# Redesigning a Minibinder for a DUF1330 Domain-Containing Protein

The target is a bacterial DUF1330 domain-containing protein.

Target sequence: MTAYIISRVSISDRQAMTGYMADAPESVHAYGGEYLVRTGDITALEGDAAYERVVVVKFPDRDKALAWYHSDEYRALRDVRWRSAEAHIICVPGEEG

Starting binder sequence: NPLREEILEKKEETMKEAKKKYDKVASKAGGNPEALYNLMKVRSYMSLLGVLYELVEEDDSIEDLLAMEKSIEKVIKKIDELLKLAKEAIKKAQ

Computed backbone of the complex, before any changes:
């Protein structure tokens, strides 16, 4: 079943984050991920719109999404993001197809 | 800031050239799965170019602008590499 990683991100270190943004997609693609949303153009409808950017990545299934997140390929990149941005990241299943 | 202006002046040319290269390869891909997969990745990196240019701000430091330029160059290089792979997949199927 298709899975999605949904991220809400606020950048604190622009220099490091642009490097992360250039390097991360290769790790995502290696696990079959596909970027569906990558934007700062957010319309707040309800609640606190504290985060400046949203990213949605589609993976073939939850196992692939979690394998990517915990992979050695992503680990160093995750360390960069941890010190360069504040993020709220979840993995959710898609609708049954 | 002259560096900021230089980066933004190149935006239109850079994105237009990337799209031109993409369209040329895509017109030859047909239903080739390997070519289509690599072209999908190219579209993702072309979208990322737009995102990086949108992150350039008026008050960016020289250090931030140099990092941005380096990241843009990496993405352009990745686009070229993936287009090469798509072309190779098309040739292999002929």
């Amino acid at each position: 079943m298709t899975a999605y990683i949904i991220s809400r991100v606020s950048i604190s270190d622009r220099q490091a984050m642009t490097g992360y943004m250039a390097d991360a997609p290769e790790s995502v693609h290696a696990y079959g991920g596909e970027y569906l949303v990558r934007t700062g153009d957010i319309t707040a409808l309800e609640g606190d719109a504290a985060y400046e950017r949203v990213v949605v990545v589609k993976f073939p299934d939850r196992d692939k999404a979690l394998a990517w997140y915990h992979s050695d390929e992503y680990r160093a990149l995750r360390d960069v993001r941890w010190r360069s941005a504040e993020a709220h990241i979840i993995c959710v299943p898609g609708e049954e197809g | 800031n002259p560096l900021r202006e230089e980066i933004l002046e190149k935006k239109e040319e850079t994105m237009k050239e990337a799209k031109k290269k993409y369209d040329k390869v895509a017109s030859k891909a047909g239903g080739n799965p390997e070519a289509l997969y690599n072209l999908m990745k190219v579209r993702s990196y072309m979208s990322l170019l737009g995102v990086l240019y949108e992150l350039v701000e008026e008050d960016d430091s020289i250090e931030d602008l140099l990092a941005m330029e380096k990241s843009i160059e990496k993405v352009i290089k990745k686009i070229d590499e993936l287009l090469k792979l798509a072309k190779e997949a098309i040739k292999k199927a002929q």

Every structure and every ranking below is a computer's prediction, and none has been tested in the lab.

## Y to N at position 37, Y to V at 45, M to Y at 68

Problem: What happens when two tyrosines on binder helix 2 become N37 and V45, and M68 on helix 3 becomes tyrosine?

Solution: The edited design ranks far worse, so the start remains the best design so far. Y37 had hydrogen-bonded to the backbone of target H29, Y45 had packed on P25 and H29 and bonded to the backbone of E26, and M68 had packed on T18. The model settles on no reliable pose for the new version. Losing two aromatic rings may contribute, but the three edits can't be separated.

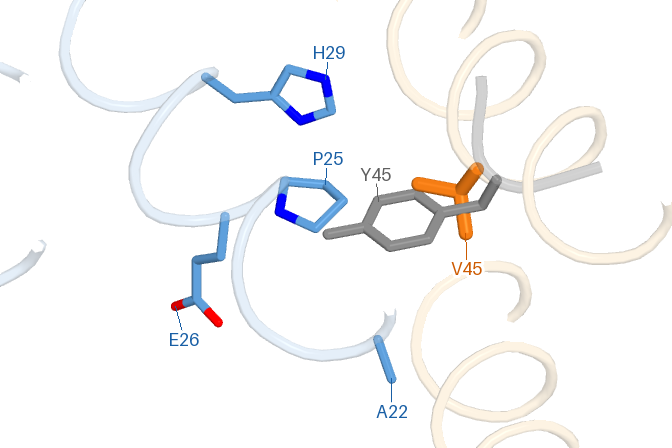
Y to V at position 45, with the old side chain in gray, the new one in orange, and target residues A22, P25, E26 and H29 in blue. Only one of the repeated predictions is pictured each time, with dashes for its possible hydrogen bonds; some don't hold up in repeat predictions, and the text doesn't count them.

## L to F at position 52, V to P at 56, S to D at 71

Problem: How does the design respond to F52 and P56 on helix 2, together with D71 on helix 3?

Solution: It ranks about the same, and the edits are not kept. F52 still packs on target T18 and adds M21 and A22, as a larger side chain can. D71 keeps hydrogen bonds to T18 and to the backbone of G19. Elsewhere, S44 trades its side-chain bond to R38 for one to H29, and L55 no longer packs on M21. These gains and losses may roughly cancel.

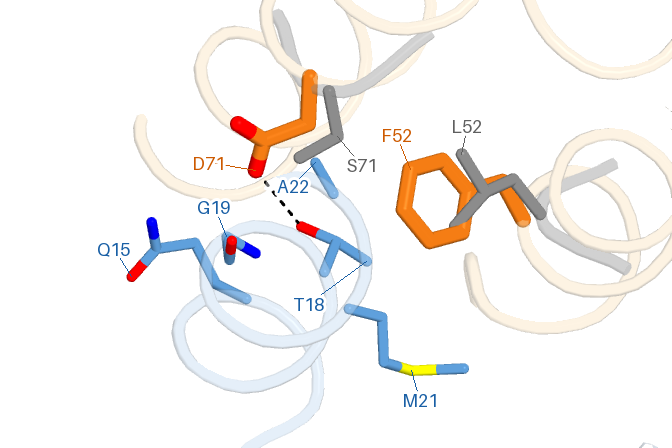
L to F at position 52 and S to D at position 71, beside target residues Q15, T18, G19, M21 and A22.

## L to Y at position 48, V to E at 51

Problem: Can helix 2 take a tyrosine at 48 and a glutamate at 51?

Solution: This pair ranks far worse, leaving the best design unchanged. L48 had packed on target M21 and R38, while V51 had only grazed M21, R38 and R53. No dependable pose emerges with the edits, so the new contacts can't be read. The contacts alone don't say which edit matters more.

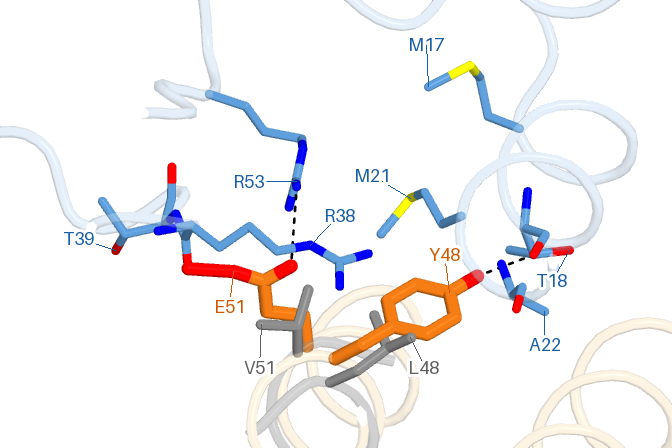
L to Y at position 48 and V to E at position 51, with target residues M17, T18, M21, A22, R38, T39 and R53.

## D to L at position 64, K to R at 74

Problem: On helix 3, what do a leucine at 64 and an arginine at 74 do?

Solution: The result is far worse, and neither edit is carried forward. Yet R74 keeps the salt bridge to target D23, and L64 packs on Q15, which D64 had only grazed. Around R14, binder E57 loses its salt bridge while E58 and D59 gain one each; L48 also stops packing on R38. These contacts don't account for so large a drop.

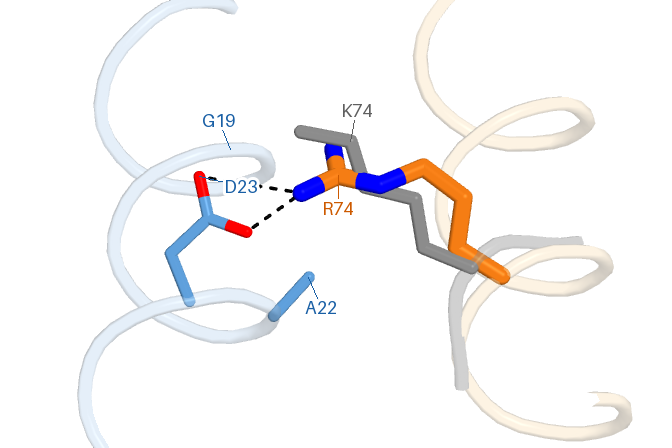
K to R at position 74, near target residues G19, A22 and D23.

## L to Q at position 48, A to S at 67, S to L at 71

Problem: What if helix 2 gets Q48 while helix 3 gets S67 and L71?

Solution: The design ranks far worse, and the best design so far stands. The edits replace a greasy residue against M21 and R38 with a polar one, and swap S71, which had bonded to the backbones of T18 and G19, for a side chain that can't hydrogen-bond. A67 had packed on Q15. Those polarity changes may hurt, but there is no trustworthy pose to check them against.

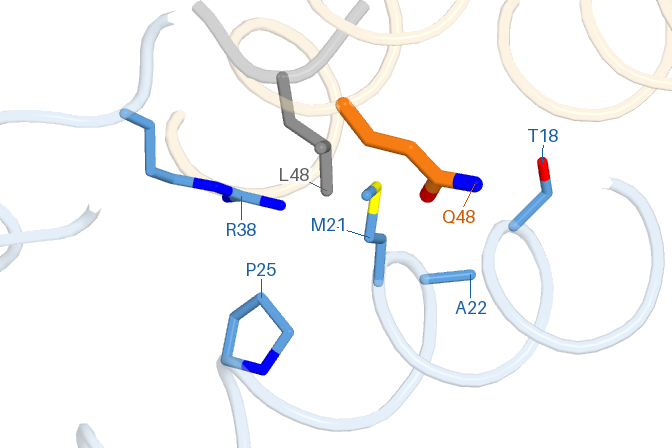
L to Q at position 48, with target residues T18, M21, A22, P25 and R38.

## L to Y at position 48, D to A at 64, A to E at 67

Problem: Does Y48 on helix 2 fare differently alongside A64 and E67 on helix 3?

Solution: No, this combination also ranks far worse, and it is dropped. L48 had packed on target M21 and R38, A67 on Q15, and D64 had made only slight contact with Q15. Again the model finds no convincing pose. A bulkier, more polar side chain at 48 may fit poorly, though its partners could share the blame.

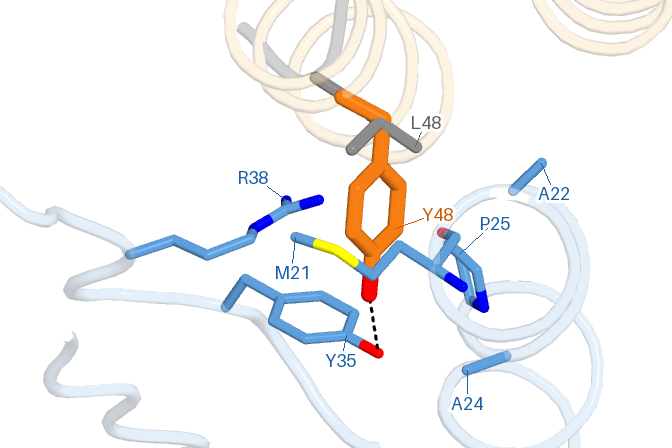
L to Y at position 48, with target residues M21, A22, A24, P25, Y35 and R38.

## K to H at position 41, L to W at 48, V to W at 51

Problem: What comes of putting H41, W48 and W51 along helix 2?

Solution: The ranking falls far, so the best design is untouched. Before the edits, K41 packed on target H29, L48 on M21 and R38, and V51 lay loosely near M21, R38 and R53. The predicted pose is too uncertain to show what replaces them. Two large tryptophans may simply be too much bulk here, an inference the missing pose can't confirm.

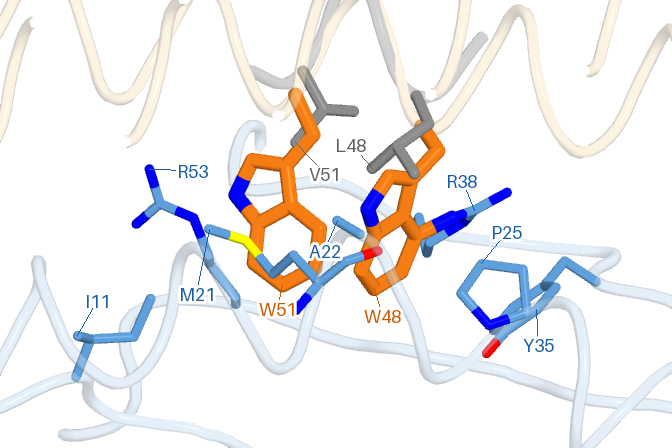
L to W at position 48 and V to W at position 51, with target residues I11, M21, A22, P25, Y35, R38 and R53.

## D to Y at position 60, A to I at 67

Problem: How does the design do with a tyrosine in the loop at 60 and an isoleucine on helix 3 at 67?

Solution: It ranks worse, and the edits are set aside. D60 had a salt bridge with target R14; uncharged Y60 can't form one and has no steady contact. I67 still packs on Q15. Farther away, Y45 loses its bond to the E26 backbone and its packing on H29, while R43 gains a salt bridge with E34. The lost charge pairing is one plausible cause.

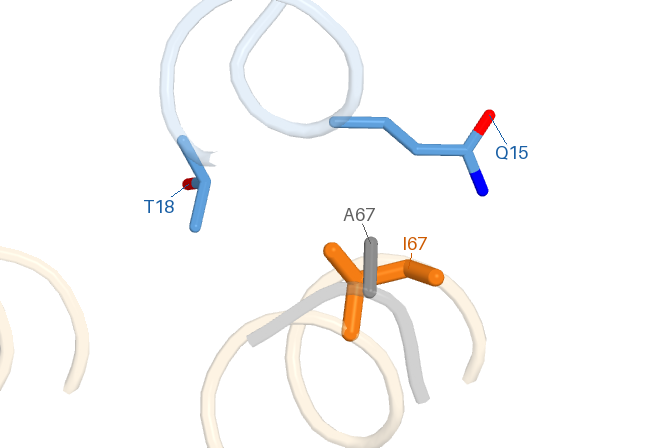
A to I at position 67, beside target residues Q15 and T18.

## V to N at position 51, D to H at 64, I to V at 79

Problem: What do N51 on helix 2 and H64 and V79 on helix 3 change?

Solution: The edited design ranks worse, so none of the three is kept. That happens although N51 bonds to target R53 and the R38 backbone, and H64 packs on R14 and Q15. Position 79 touches nothing steadily before or after. E57 and D60 both lose salt bridges with R14, and only D59 gains one. Weaker charge pairing at R14 may outweigh the new contacts.

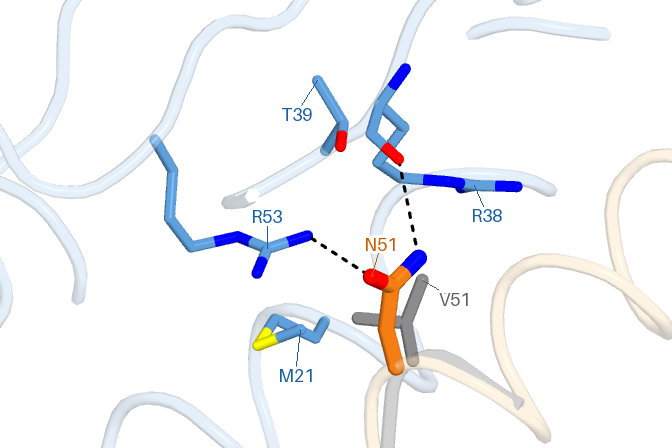
V to N at position 51, with target residues M21, R38, T39 and R53.

## M to H at position 40, S to G at 44, Y to F at 45

Problem: Can helix 2 carry H40, G44 and F45 together?

Solution: The trio ranks far worse, and the best design so far holds. H40 does gain packing and a hydrogen bond with target E34. But G44 has no side chain to bond R38, keeping only its backbone bond, and F45 still packs on P25 and H29 without the bond to the E26 backbone. Y37 also loses its bond to the H29 backbone. The lost polar contacts may matter, though no single edit can be blamed.

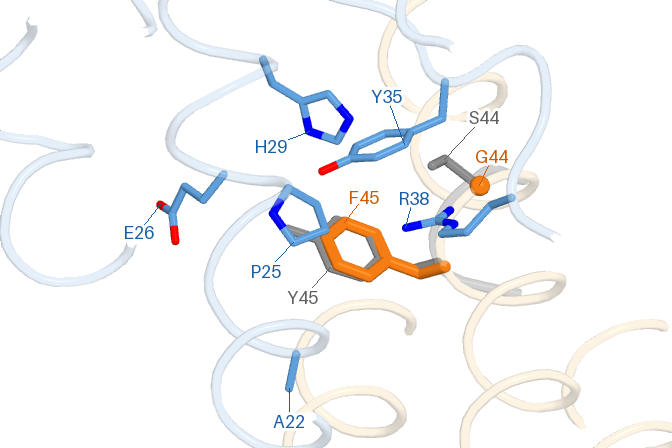
S to G at position 44 and Y to F at position 45, with target residues A22, P25, E26, H29, Y35 and R38.

## D to E at position 60, D to H at 64

Problem: Does a longer acid in the loop at 60 work, paired with H64 on helix 3?

Solution: The pair ranks worse, and both positions revert to D. E60 keeps the negative charge but loses the salt bridge with target R14 and finds no steady contact. H64 packs on Q15. E57 gives up its own salt bridge with R14 as E58 picks one up. Charge alone is evidently not enough at 60; side-chain length may count too.

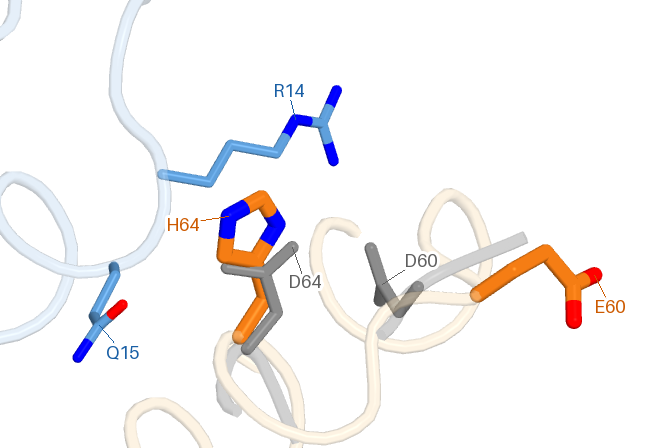
D to E at position 60 and D to H at position 64, beside target residues R14 and Q15.

## K to R at position 41, E to Q at 63, A to G at 67

Problem: How sensitive is the design to R41 on helix 2 with Q63 and G67 on helix 3?

Solution: Hardly at all: it ranks about the same, and the edits are not adopted. R41 packs on target H29 just as K41 did, and Q63 stays at the edge of Q15. G67 loses the alanine's packing on Q15, and E57 loses its contacts with R14. The swap of one long, positive side chain for another may explain why 41 is so tolerant.

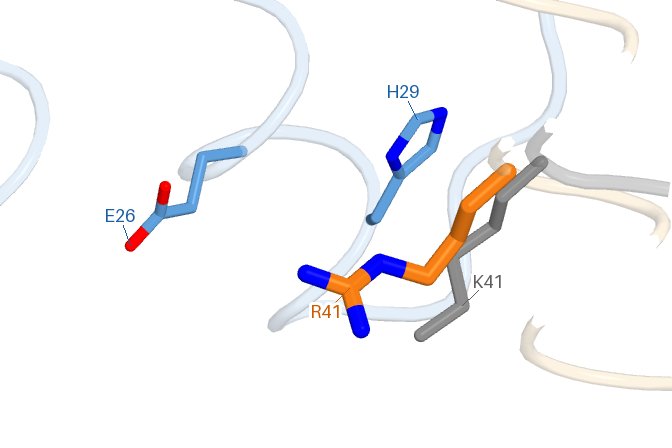
K to R at position 41, near target residues E26 and H29.

## S to D at position 44, S to N at 71

Problem: What if two serines change, to D44 on helix 2 and N71 on helix 3?

Solution: This version ranks better and becomes the best design so far, with both edits carried forward. S44's side-chain bond to target R38 gives way to bonds from D44 to H29 and the Y35 backbone, plus packing on both residues; the backbone bond to R38 stays. N71 bonds to T18 and packs on A22, in place of S71's bonds to the T18 and G19 backbones. Larger polar side chains may reach more of the target, but the two edits share the credit.

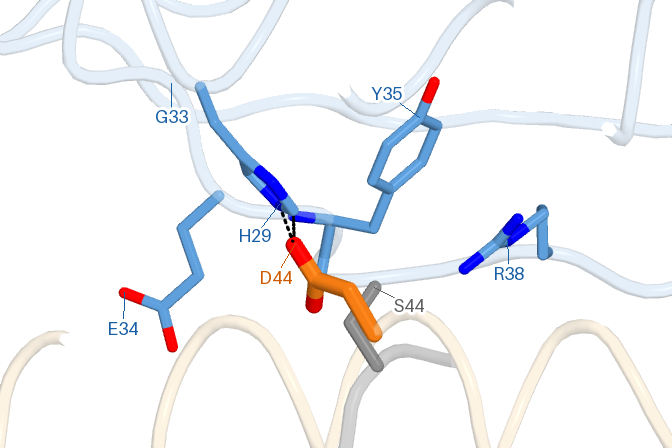
S to D at position 44, with target residues H29, G33, E34, Y35 and R38.

## Y to W at position 37, L to F at 55, D to N at 64

Problem: Starting from D44 and N71, what do W37, F55 and N64 add?

Solution: The design ranks better again, and all three edits join the best design. W37 swaps a bond to the target's H29 backbone for packing on H29 and G32. F55 keeps I11, T18 and M21 and adds R14 and R53. N64 bonds to the Q15 backbone, which D64 had only brushed. Broader aromatic packing is a likely contributor, though the edits were not tested singly.

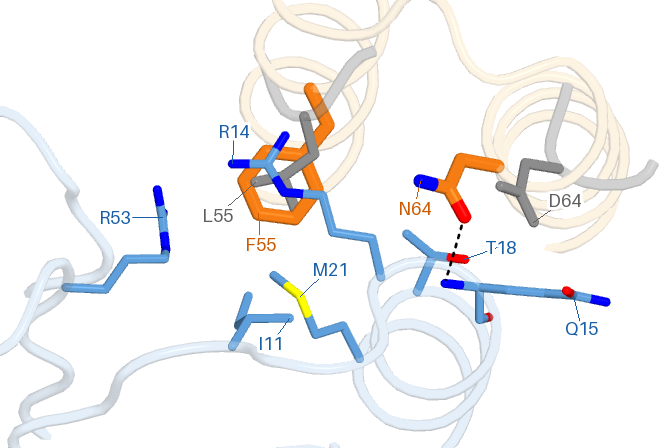
L to F at position 55 and D to N at position 64, with target residues I11, R14, Q15, T18, M21 and R53.

## Y to P at position 45, F to Y at 55

Problem: Does helix 2 tolerate a proline at 45 and a tyrosine at 55?

Solution: The change ranks far worse, so Y45 and F55 stay. P45 has no steady contact where Y45 had held target P25, H29 and the E26 backbone. Y55 keeps R14 and bonds to the target's E52, but loses I11, T18, M21 and R53. The whole pose shifts. Proline tends to disrupt helices, which may be part of the reason.

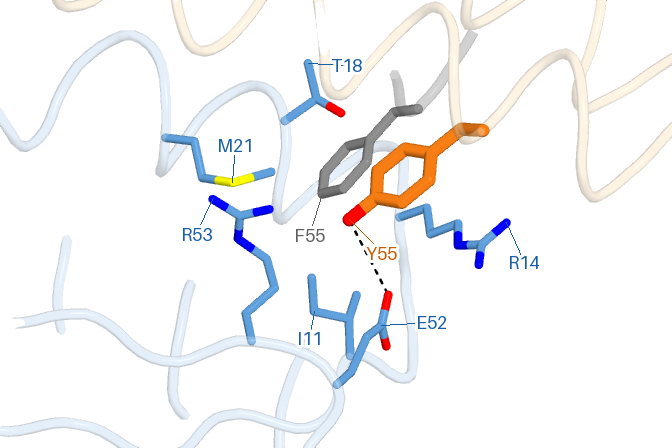
F to Y at position 55, with target residues I11, R14, T18, M21, E52 and R53.

## D to K at position 44, M to S at 68

Problem: What follows from reversing the charge at 44 on helix 2 and shrinking M68 to serine on helix 3?

Solution: The design ranks far worse, and neither edit is kept. K44 makes a salt bridge with target E34 and still bonds to the Y35 backbone, but loses H29, and W37 stops packing on H29 as well. S68 hardly meets T18 and loses R14. A small polar residue can't replace methionine's greasy surface, which may be part of the cost.

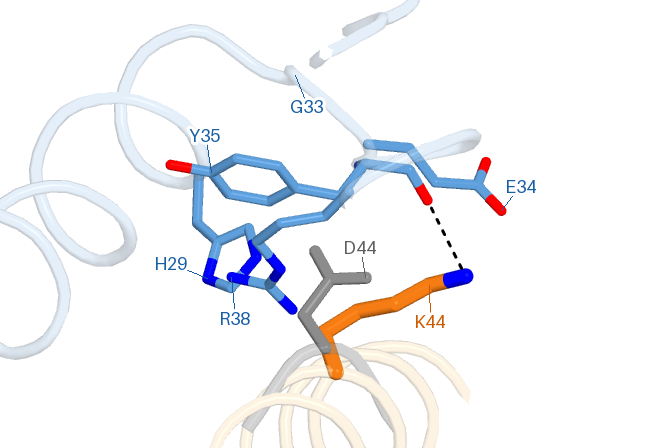
D to K at position 44, with target residues H29, G33, E34, Y35 and R38.

## D to E at position 59, E to A at 63

Problem: Does a longer acid in the loop at 59 help, with alanine at 63 on helix 3?

Solution: It makes little difference: the design ranks about the same, and the best design stays put. E59 forms a salt bridge with target R14, but E58 loses its own, and N64 loses its bond to the Q15 backbone. A63 lies at the edge of Q15, as E63 did. One acid replacing another at R14 may explain the near tie.

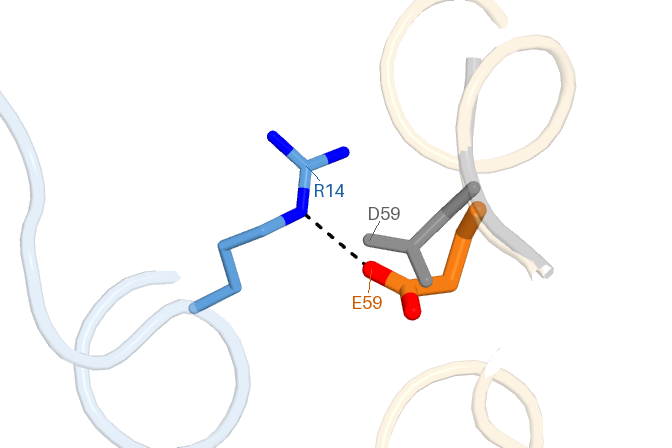
D to E at position 59, beside target residue R14.

## The final design

The overall best carries W37, D44, F55, N64 and N71, and ranks far better than the start.

Final binder sequence: NPLREEILEKKEETMKEAKKKYDKVASKAGGNPEALWNLMKVRDYMSLLGVLYEFVEEDDSIENLLAMEKNIEKVIKKIDELLKLAKEAIKKAQ

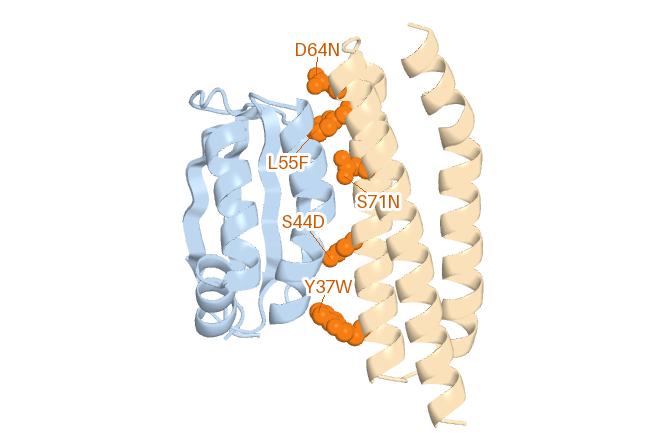
The whole final complex, with the target in pale blue, the binder in pale orange, and side chains that differ from the start as orange spheres.

## What this target wants from a binder

The predictions favor a helix 2 that is aromatic at its ends and greasy in the middle. Large aromatics suit 37, against H29 and G32, and 45, against P25 and H29. Every replacement of Y45 ranks far worse, always with other edits present, and its hydroxyl may matter too. L48 faces M21, and tyrosine, glutamine and tryptophan there all come with large drops. V51 is also best left alone. At 55, phenylalanine covers I11, T18, M21 and R53 better than tyrosine does.

Polar residues belong at particular spots. Aspartate at 44 reaches H29 and Y35, whereas glycine and lysine appear in much weaker designs. At 71, asparagine is favored, aspartate looks tolerable, and leucine is risky. At 64, asparagine appears in a better design, while leucine, alanine and histidine appear in worse ones.

Charge matters around R14, where acids at 57 to 60 trade places as partners. Keeping D60 looks prudent. A positive side chain at 41 packs on H29, and K74 and K78 pair with D23 and E26. On helix 3, M68 is worth keeping for T18 and R14, and 67 seems to want something small.

The main things to avoid are bulk or polarity at 48, proline at 45, and trusting a new contact by itself: several edits gain one and still rank worse. Because edits came in groups, these are leanings rather than rules.